# Substitutions in a nanobody designed against a bacterial DUF2750 domain-containing protein

Target, a bacterial DUF2750 domain-containing protein: MSQSSAQLIQFFTEITKYGVVWTIKDDSGFPAPLGTDGRRTMPFWSSQTRAENIIRNVPAYHKFQSSSIDLNKFQTSWLSGLRQDKLLVGTNWTGRTATGFDLEPEQVLKNIEYYASLLAQIH

Starting nanobody, numbered sequentially along its chain: EVQLVESGGGLVQPGRSLTLSCAASGSTNSNSLMGWYRQAPGKQRELVAAILGPLELYADSVKGRFTISRDNAKNSIYLQMNSLRPEDTALYYCARINVLDPNNVYWGQGTQVTVSS

Predicted complex (target, then binder):
Amino acid sequence: MSQSSAQLIQFFTEITKYGVVWTIKDDSGFPAPLGTDGRRTMPFWSSQTRAENIIRNVPAYHKFQSSSIDLNKFQTSWLSGLRQDKLLVGTNWTGRTATGFDLEPEQVLKNIEYYASLLAQIH
Amino acid sequence: EVQLVESGGGLVQPGRSLTLSCAASGSTNSNSLMGWYRQAPGKQRELVAAILGPLELYADSVKGRFTISRDNAKNSIYLQMNSLRPEDTALYYCARINVLDPNNVYWGQGTQVTVSS
């Protein structure tokens, strides 16, 4: 049901091109819902518009606010923390069910490095 | 222009193995997602497995049974399908997606896989 391949590609190309990752938070912090595999996943988006669409369209997130993270801090601090906490990274979740590809933090880091190298070649 | 040619489909018994191949003509593999999708009659096309840079992705229904691989020298990807089940029966498509224009998807014509006693 989700458009998972395009959303996944756009997650990596957009965050590496613009240098920012978006998440959402409320007074209690950042969401990490439990998935069907027994793992919790913290979602992230490659643009504010994508995050705001989830806030607008998914009732569970209506009271959240979008928040940006510098890509460097995402790579150096957030991903290591998510790994230590055994959380998955949700990438560009979309739709009324808020779904997409969920990746291990190590996979996300490797792909950020890959896309950064790729985009540098087209300067 | 990119053309994708799938091969290796066929009729196999449950529990057996099959290898699909997809050869791409012309363009570079290093800048694209390549993968396998499948469509059973009356169902939507779904991702089976894909390679995106260092990332290998699998549908939950095939994890542990299917393995995707790439041979850049031959401009090809492969899908090793082990422990095949009747529900794996579908038309299998190779796809290539330019990472710089991810809405531009190149599709092969498909190769039929049928798993039946």

All structures and binding outcomes described here come from prediction, and none has been measured.

1. The first trial applies N31R + P102V to the starting nanobody, where N31 in CDR1 rests on target L118 and P102 in CDR3 on target A6, I9 and Q10. The modelled interface improves, and this variant becomes the parent sequence. Both new residues keep the same partners, so the contacts do not explain the gain or assign it to either substitution.

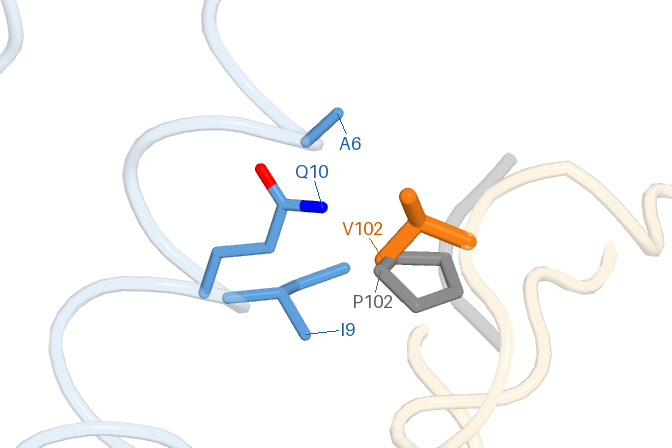
P102V beside target A6, I9 and Q10, with the old side chain gray, the new one orange and target residues blue. Throughout, dashed lines are the polar contacts of just the one model drawn; only those that persist from model to model count as bonds in the text.

2. R31V + P54Q replaces the arginine touching target L118 and a CDR2 proline lying against target K110, N111 and Y114. The calculation disfavors the pair, and the parent sequence stays. No reliable binding geometry emerges, which leaves the cause unresolved.

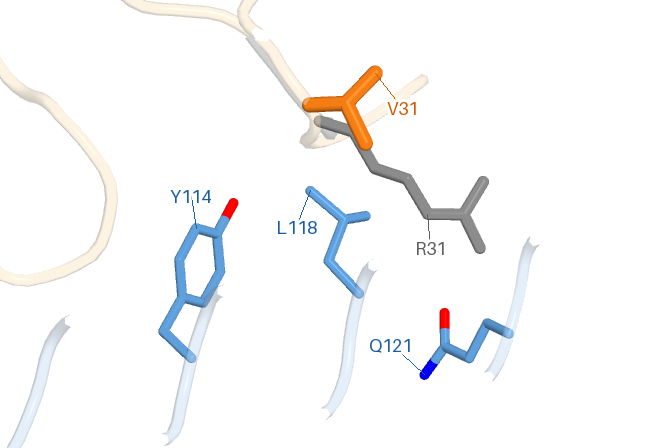
R31V with target Y114, L118 and Q121.

3. S30L + V102F enlarges a CDR1 serine that grazes target Y114 and the valine contacting target A6, I9 and Q10. A large predicted loss follows, and neither substitution is kept. The model cannot place this variant with confidence. Phenylalanine might crowd the target helix, but S30L could also be responsible.

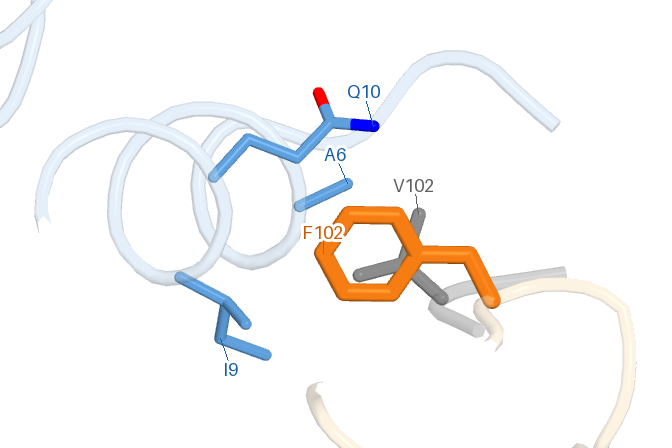
V102F laid onto the parent's pose, beside target A6, I9 and Q10.

4. L55I alters a CDR2 leucine seated against target L103, Q107 and N111. The modelled interaction is essentially unchanged, and leucine is retained. Isoleucine reaches the same residues, suggesting that this patch accepts either branching pattern in a hydrophobic side chain of this size.

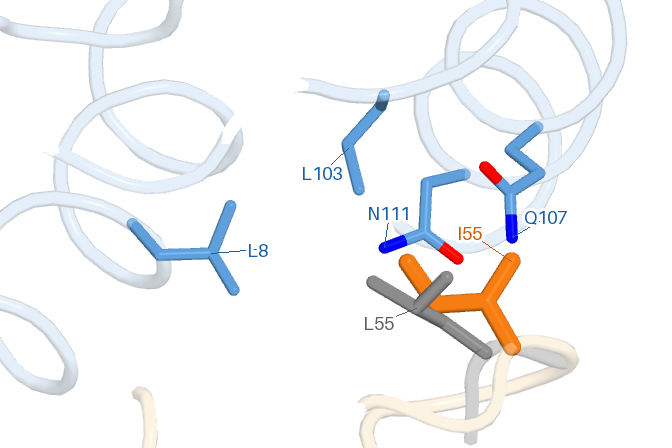
L55I with target L8, L103, Q107 and N111.

5. P54I removes the CDR2 proline that meets target K110, N111 and Y114. By the model, the variant is less likely to bind, so proline stays. Isoleucine touches only K110. The compact ring probably fits this helix surface better, or holds the loop in a shape that does.

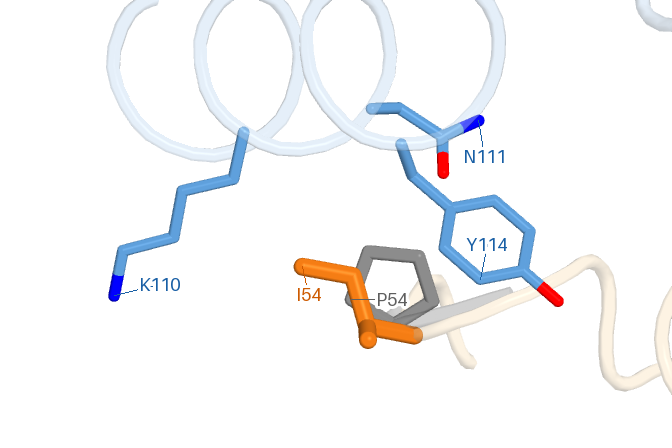
P54I with target K110, N111 and Y114.

6. R31Y + L55Y puts tyrosines in place of the arginine on target L118 and the leucine on target L103, Q107 and N111. The pair is strongly disfavored by the calculation and is dropped. Its placement on the target is uncertain. A site that accepts leucine and isoleucine may lack room for tyrosine, although this trial does not isolate position 55.

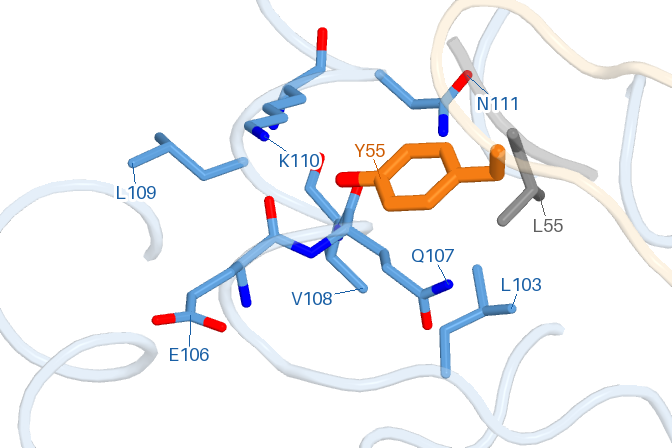
L55Y laid onto the parent's pose, with target L103 and the stretch from E106 to N111.

7. In S30R + V99A + V105Q, the outgoing S30 brushes target Y114, while in CDR3 V99 lies on target I9 and Y115 and V105 just reaches target M1. The predicted gain is large, making this the parent sequence. The R30 backbone hydrogen-bonds to target Y114, Q105 meets target M1, and binder L100 gains contact with target Y115. A99 still touches Y115, and its backbone hydrogen-bonds to target T13 and Y115. The smaller side chain may let the main chain approach more closely, but the substitutions cannot be credited separately.

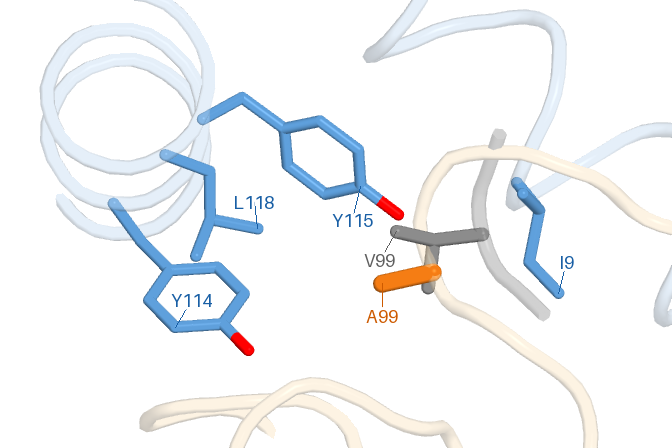
V99A with target I9, Y114, Y115 and L118.

8. R31W + L52F + G53T adds bulk to CDR1 and CDR2. In the parent sequence, R31 contacts target L118 and hydrogen-bonds to target Q121, L52 meets target Y115, and G53 skims target N111 and Y114. The modelled interface deteriorates sharply, and the variant is discarded. W31 covers target Y115, L118 and L119, F52 adds target I9, and T53 presses on target Y114. However, the nanobody shifts, separating L55 from target L103 and A99 from target Y115. The added packing apparently comes at the expense of the overall fit.

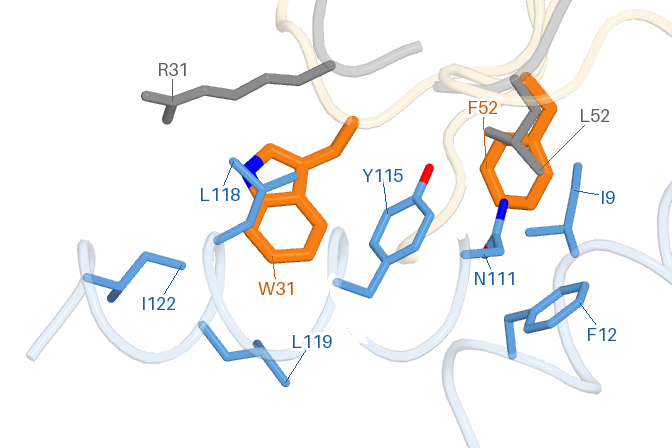
R31W + L52F with target I9, F12, N111, Y115, L118, L119 and I122.

9. R31Q + P54N introduces amides where R31 engages target L118 and Q121 and P54 sits on target K110, N111 and Y114. The model rates binding much less likely, and the parent sequence stands. The nanobody adopts a different pose, with Q31 hydrogen-bonded to target S5 and N54 lacking a stable partner. Losing the proline plausibly contributes, as in trial 5.

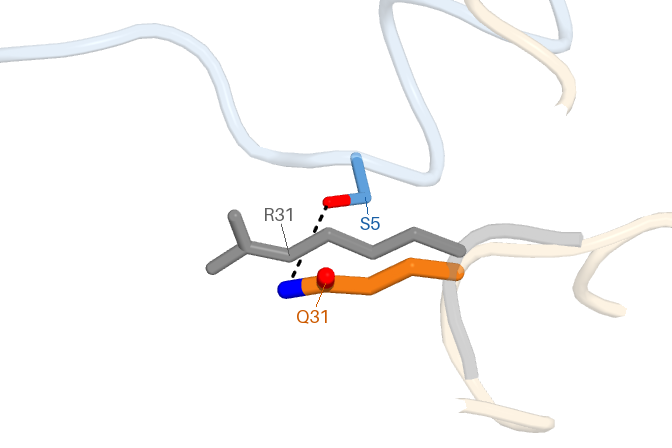
R31Q near target S5, with the parent binder laid onto the variant's pose.

10. N98L changes a CDR3 asparagine in only marginal contact with target I9. The result is a large predicted loss, and asparagine is kept. The calculation finds no dependable arrangement for the complex. The polar side chain may support the conformation of CDR3, a role that target contacts would not reveal.

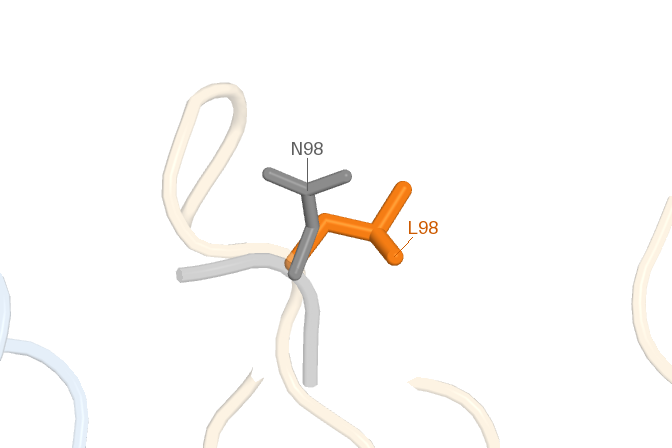
N98L, with no target residue near enough to be drawn.

11. N104D places a negative charge at a CDR3 position that has no consistent contact with the target. The modelled interaction gets stronger, and D104 enters the parent sequence. Aspartate also lacks a stable partner, so direct contacts offer no explanation. An effect on loop shape or longer-range electrostatics is possible.

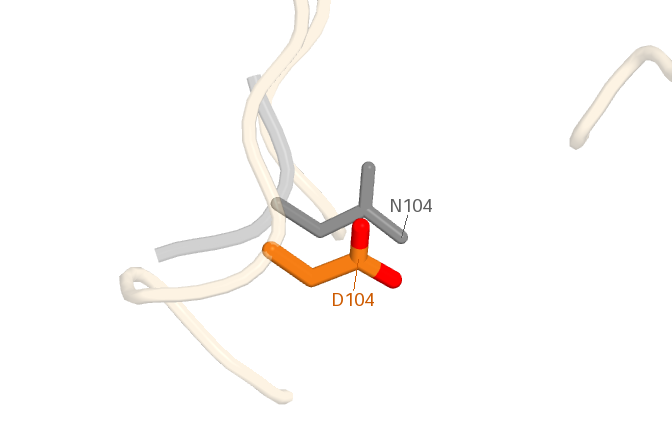
N104D, with no target residue within drawing range.

12. L33M exchanges the CDR1 leucine that leans on target I9. The calculation shows no clear preference, and the parent sequence is unchanged. Methionine also contacts I9, consistent with a similarly sized nonpolar side chain doing the same job.

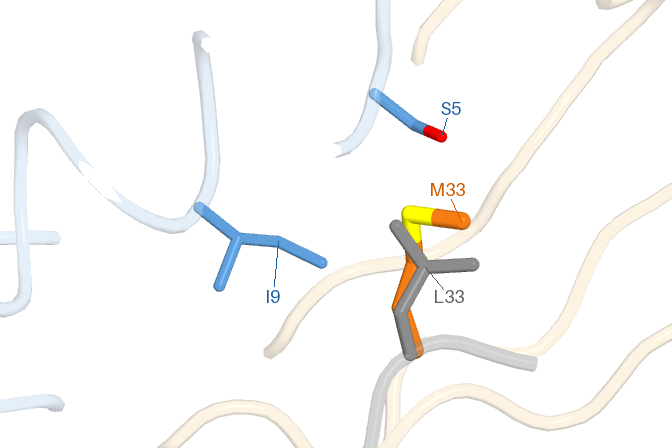
L33M with target S5 and I9.

13. L33D replaces the same leucine, still on target I9, with a short acidic residue. The modelled interaction gets weaker, and leucine remains. D33 hydrogen-bonds to target Y114 and Y115, and binder L52 gains target L8 and I9. Meanwhile R31 loses target L118, L55 loses target N111, and A99 loses its backbone bond to target T13. The new bonds seem not to repay these losses and the likely cost of burying a charge.

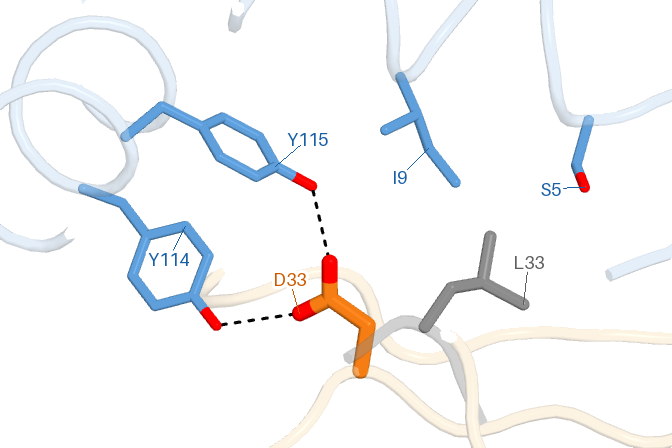
L33D with target S5, I9, Y114 and Y115.

14. L100W enlarges the CDR3 leucine nestled against target Y115, L118 and L119. The calculation strongly disfavors it, and it is not carried forward. Tryptophan touches target T13, Y115 and L119 but not L118. Although R30 gains a hydrogen bond to target Q121 and L52 reaches target I9, the A99 backbone bond to target Y115 disappears. The bulky indole probably displaces the adjoining main chain.

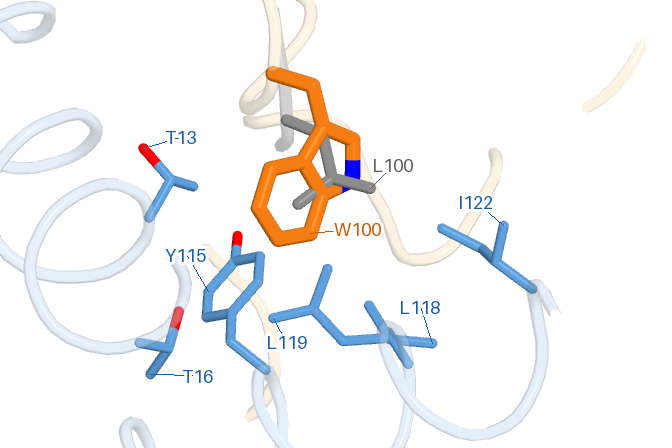
L100W with target T13, T16, Y115, L118, L119 and I122.

15. A99F replaces the alanine that touches target Y115 and bonds through its backbone to target T13 and Y115. The modelled interaction becomes much weaker, so alanine stays. F99 contacts target I9, Y115 and L118, while R31 gains target I122 and L52 gains target L8. Binder L100, however, loses target Y115 and L119, suggesting that the ring competes with its neighbor for the same surface.

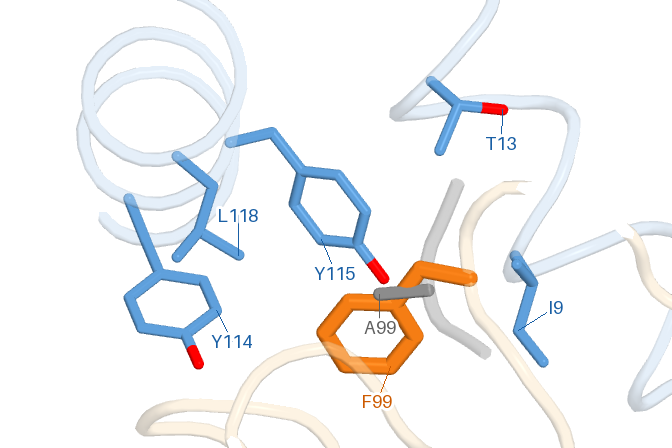
A99F with target I9, T13, Y114, Y115 and L118.

16. T28D + E56L changes a CDR1 threonine and a CDR2 glutamate, neither in sustained contact with the target. The variant is more likely to bind, by the model, and becomes the parent sequence. D28 has no stable partner and L56 only grazes target Q107, so the contacts explain little. Relocating a negative charge may help, but neither substitution is tested alone.

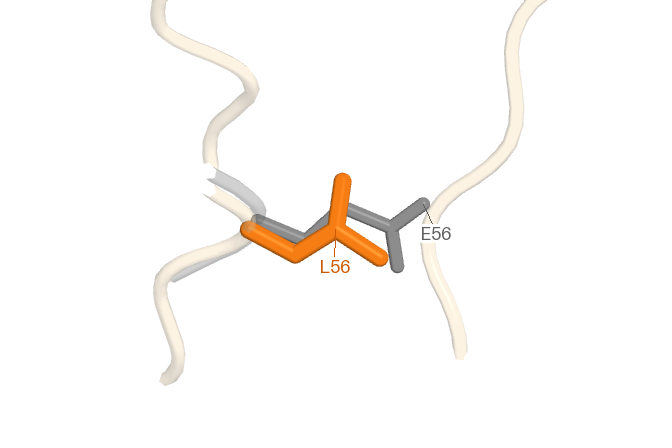
E56L, with no target residue close enough to appear.

17. G53N + L55T makes CDR2 more polar where G53 lightly touches target N111 and Y114 and L55 covers target L103, Q107 and N111. The modelled interface deteriorates markedly, and both substitutions are dropped. N53 meets target Y114, T55 and the L52 backbone hydrogen-bond to target N111, and L52 reaches target L8. Yet T55 misses target L103, and P54 leaves target Y114. The new polar bonds appear to be a poor exchange for the original packing.

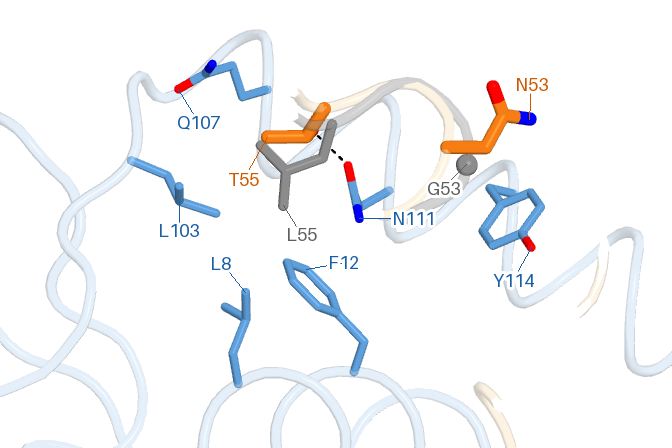
G53N + L55T with target L8, F12, L103, Q107, N111 and Y114.

18. L33Y + G53R + L56H alters the leucine on target I9, the glycine skimming target N111 and Y114, and the leucine at the edge of target Q107. The predicted loss is large, and the parent sequence is retained. No well-defined complex results. Crowding at position 33 or 53 is plausible, though the effects cannot be separated.

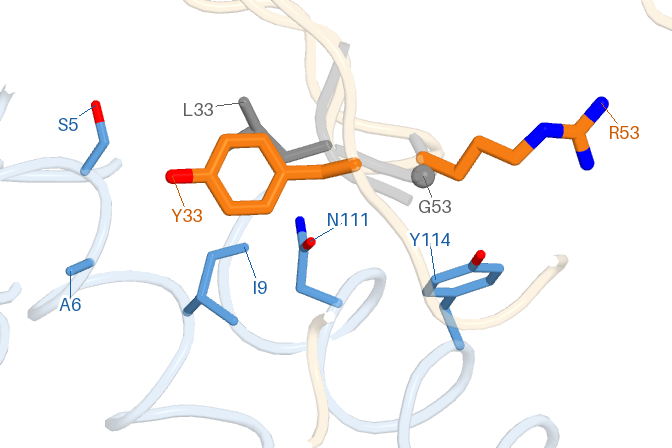
L33Y + G53R with target S5, A6, I9, N111 and Y114.

19. L52V + L100S shortens the leucine on target Y114 and Y115 and the leucine spanning target Y115, L118, L119 and I122. By the model, binding is far less likely, and the variant is set aside. S100 has no lasting target contact, and V52 makes only a backbone hydrogen bond to target N111. L33 gains target S5, but L55 loses target N111 and A99 loses its bonds to target T13 and Y115. One or both leucines probably help seat the surrounding loops.

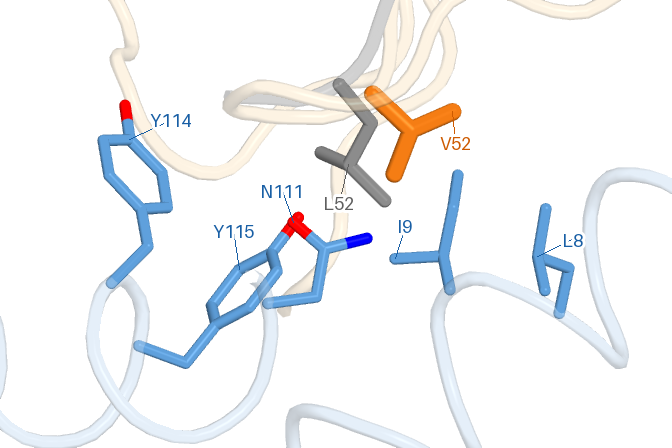
L52V with target L8, I9, N111, Y114 and Y115.

The best design is the variant from trial 16, which the calculation strongly favors over the start. It carries T28D + S30R + N31R + E56L + V99A + P102V + N104D + V105Q, and its interface is predicted with confidence.

Final sequence: EVQLVESGGGLVQPGRSLTLSCAASGSDNRRSLMGWYRQAPGKQRELVAAILGPLLLYADSVKGRFTISRDNAKNSIYLQMNSLRPEDTALYYCARINALDVNDQYWGQGTQVTVSS

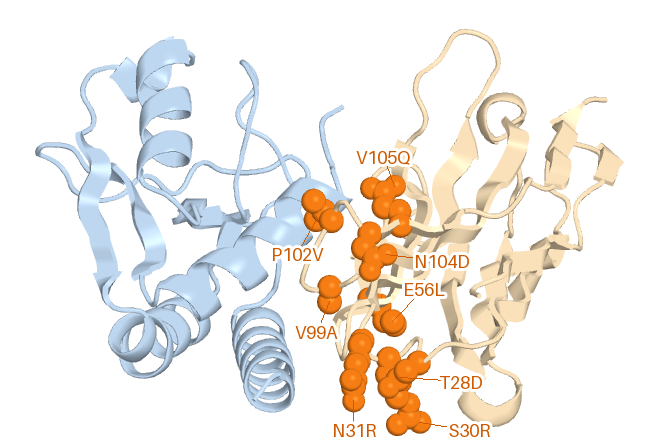
The whole final complex, with the target pale blue, the binder pale orange and side chains that differ from the start as orange spheres.

The predictions favor a binder that lays medium-sized aliphatic side chains against the target helices bearing I9 and Y115. Binder L33, I97 and V102 gather around target I9, L52 meets target Y114 and Y115, and L100 covers target Y115, L118, L119 and I122. P54 fits target K110, N111 and Y114, L55 fits target L103, Q107 and N111, and L47 and L57 contact target F101. Methionine is tolerated at binder position 33 and isoleucine at 55, whereas every variant lacking P54 or G53 is disfavored, though G53 is never changed alone.

The favored polar contacts come largely from the binder's main chain: R30 bonds to target Y114, and the small A99 to target T13 and Y115. In addition, R31 hydrogen-bonds to target Q121 and framework Y37 to target S5. The model also prefers N98, D104 and the D28 and L56 pair, despite their scant contact with the target.

The predictions argue against aromatic bulk at binder positions 99 and 100, aspartate at 33, leucine at 98, and shortening L52 and L100 together. Across these trials, the calculation tends to disfavor new contacts that come at the cost of the A99 backbone bonds or the packing of P54, L55 and L100.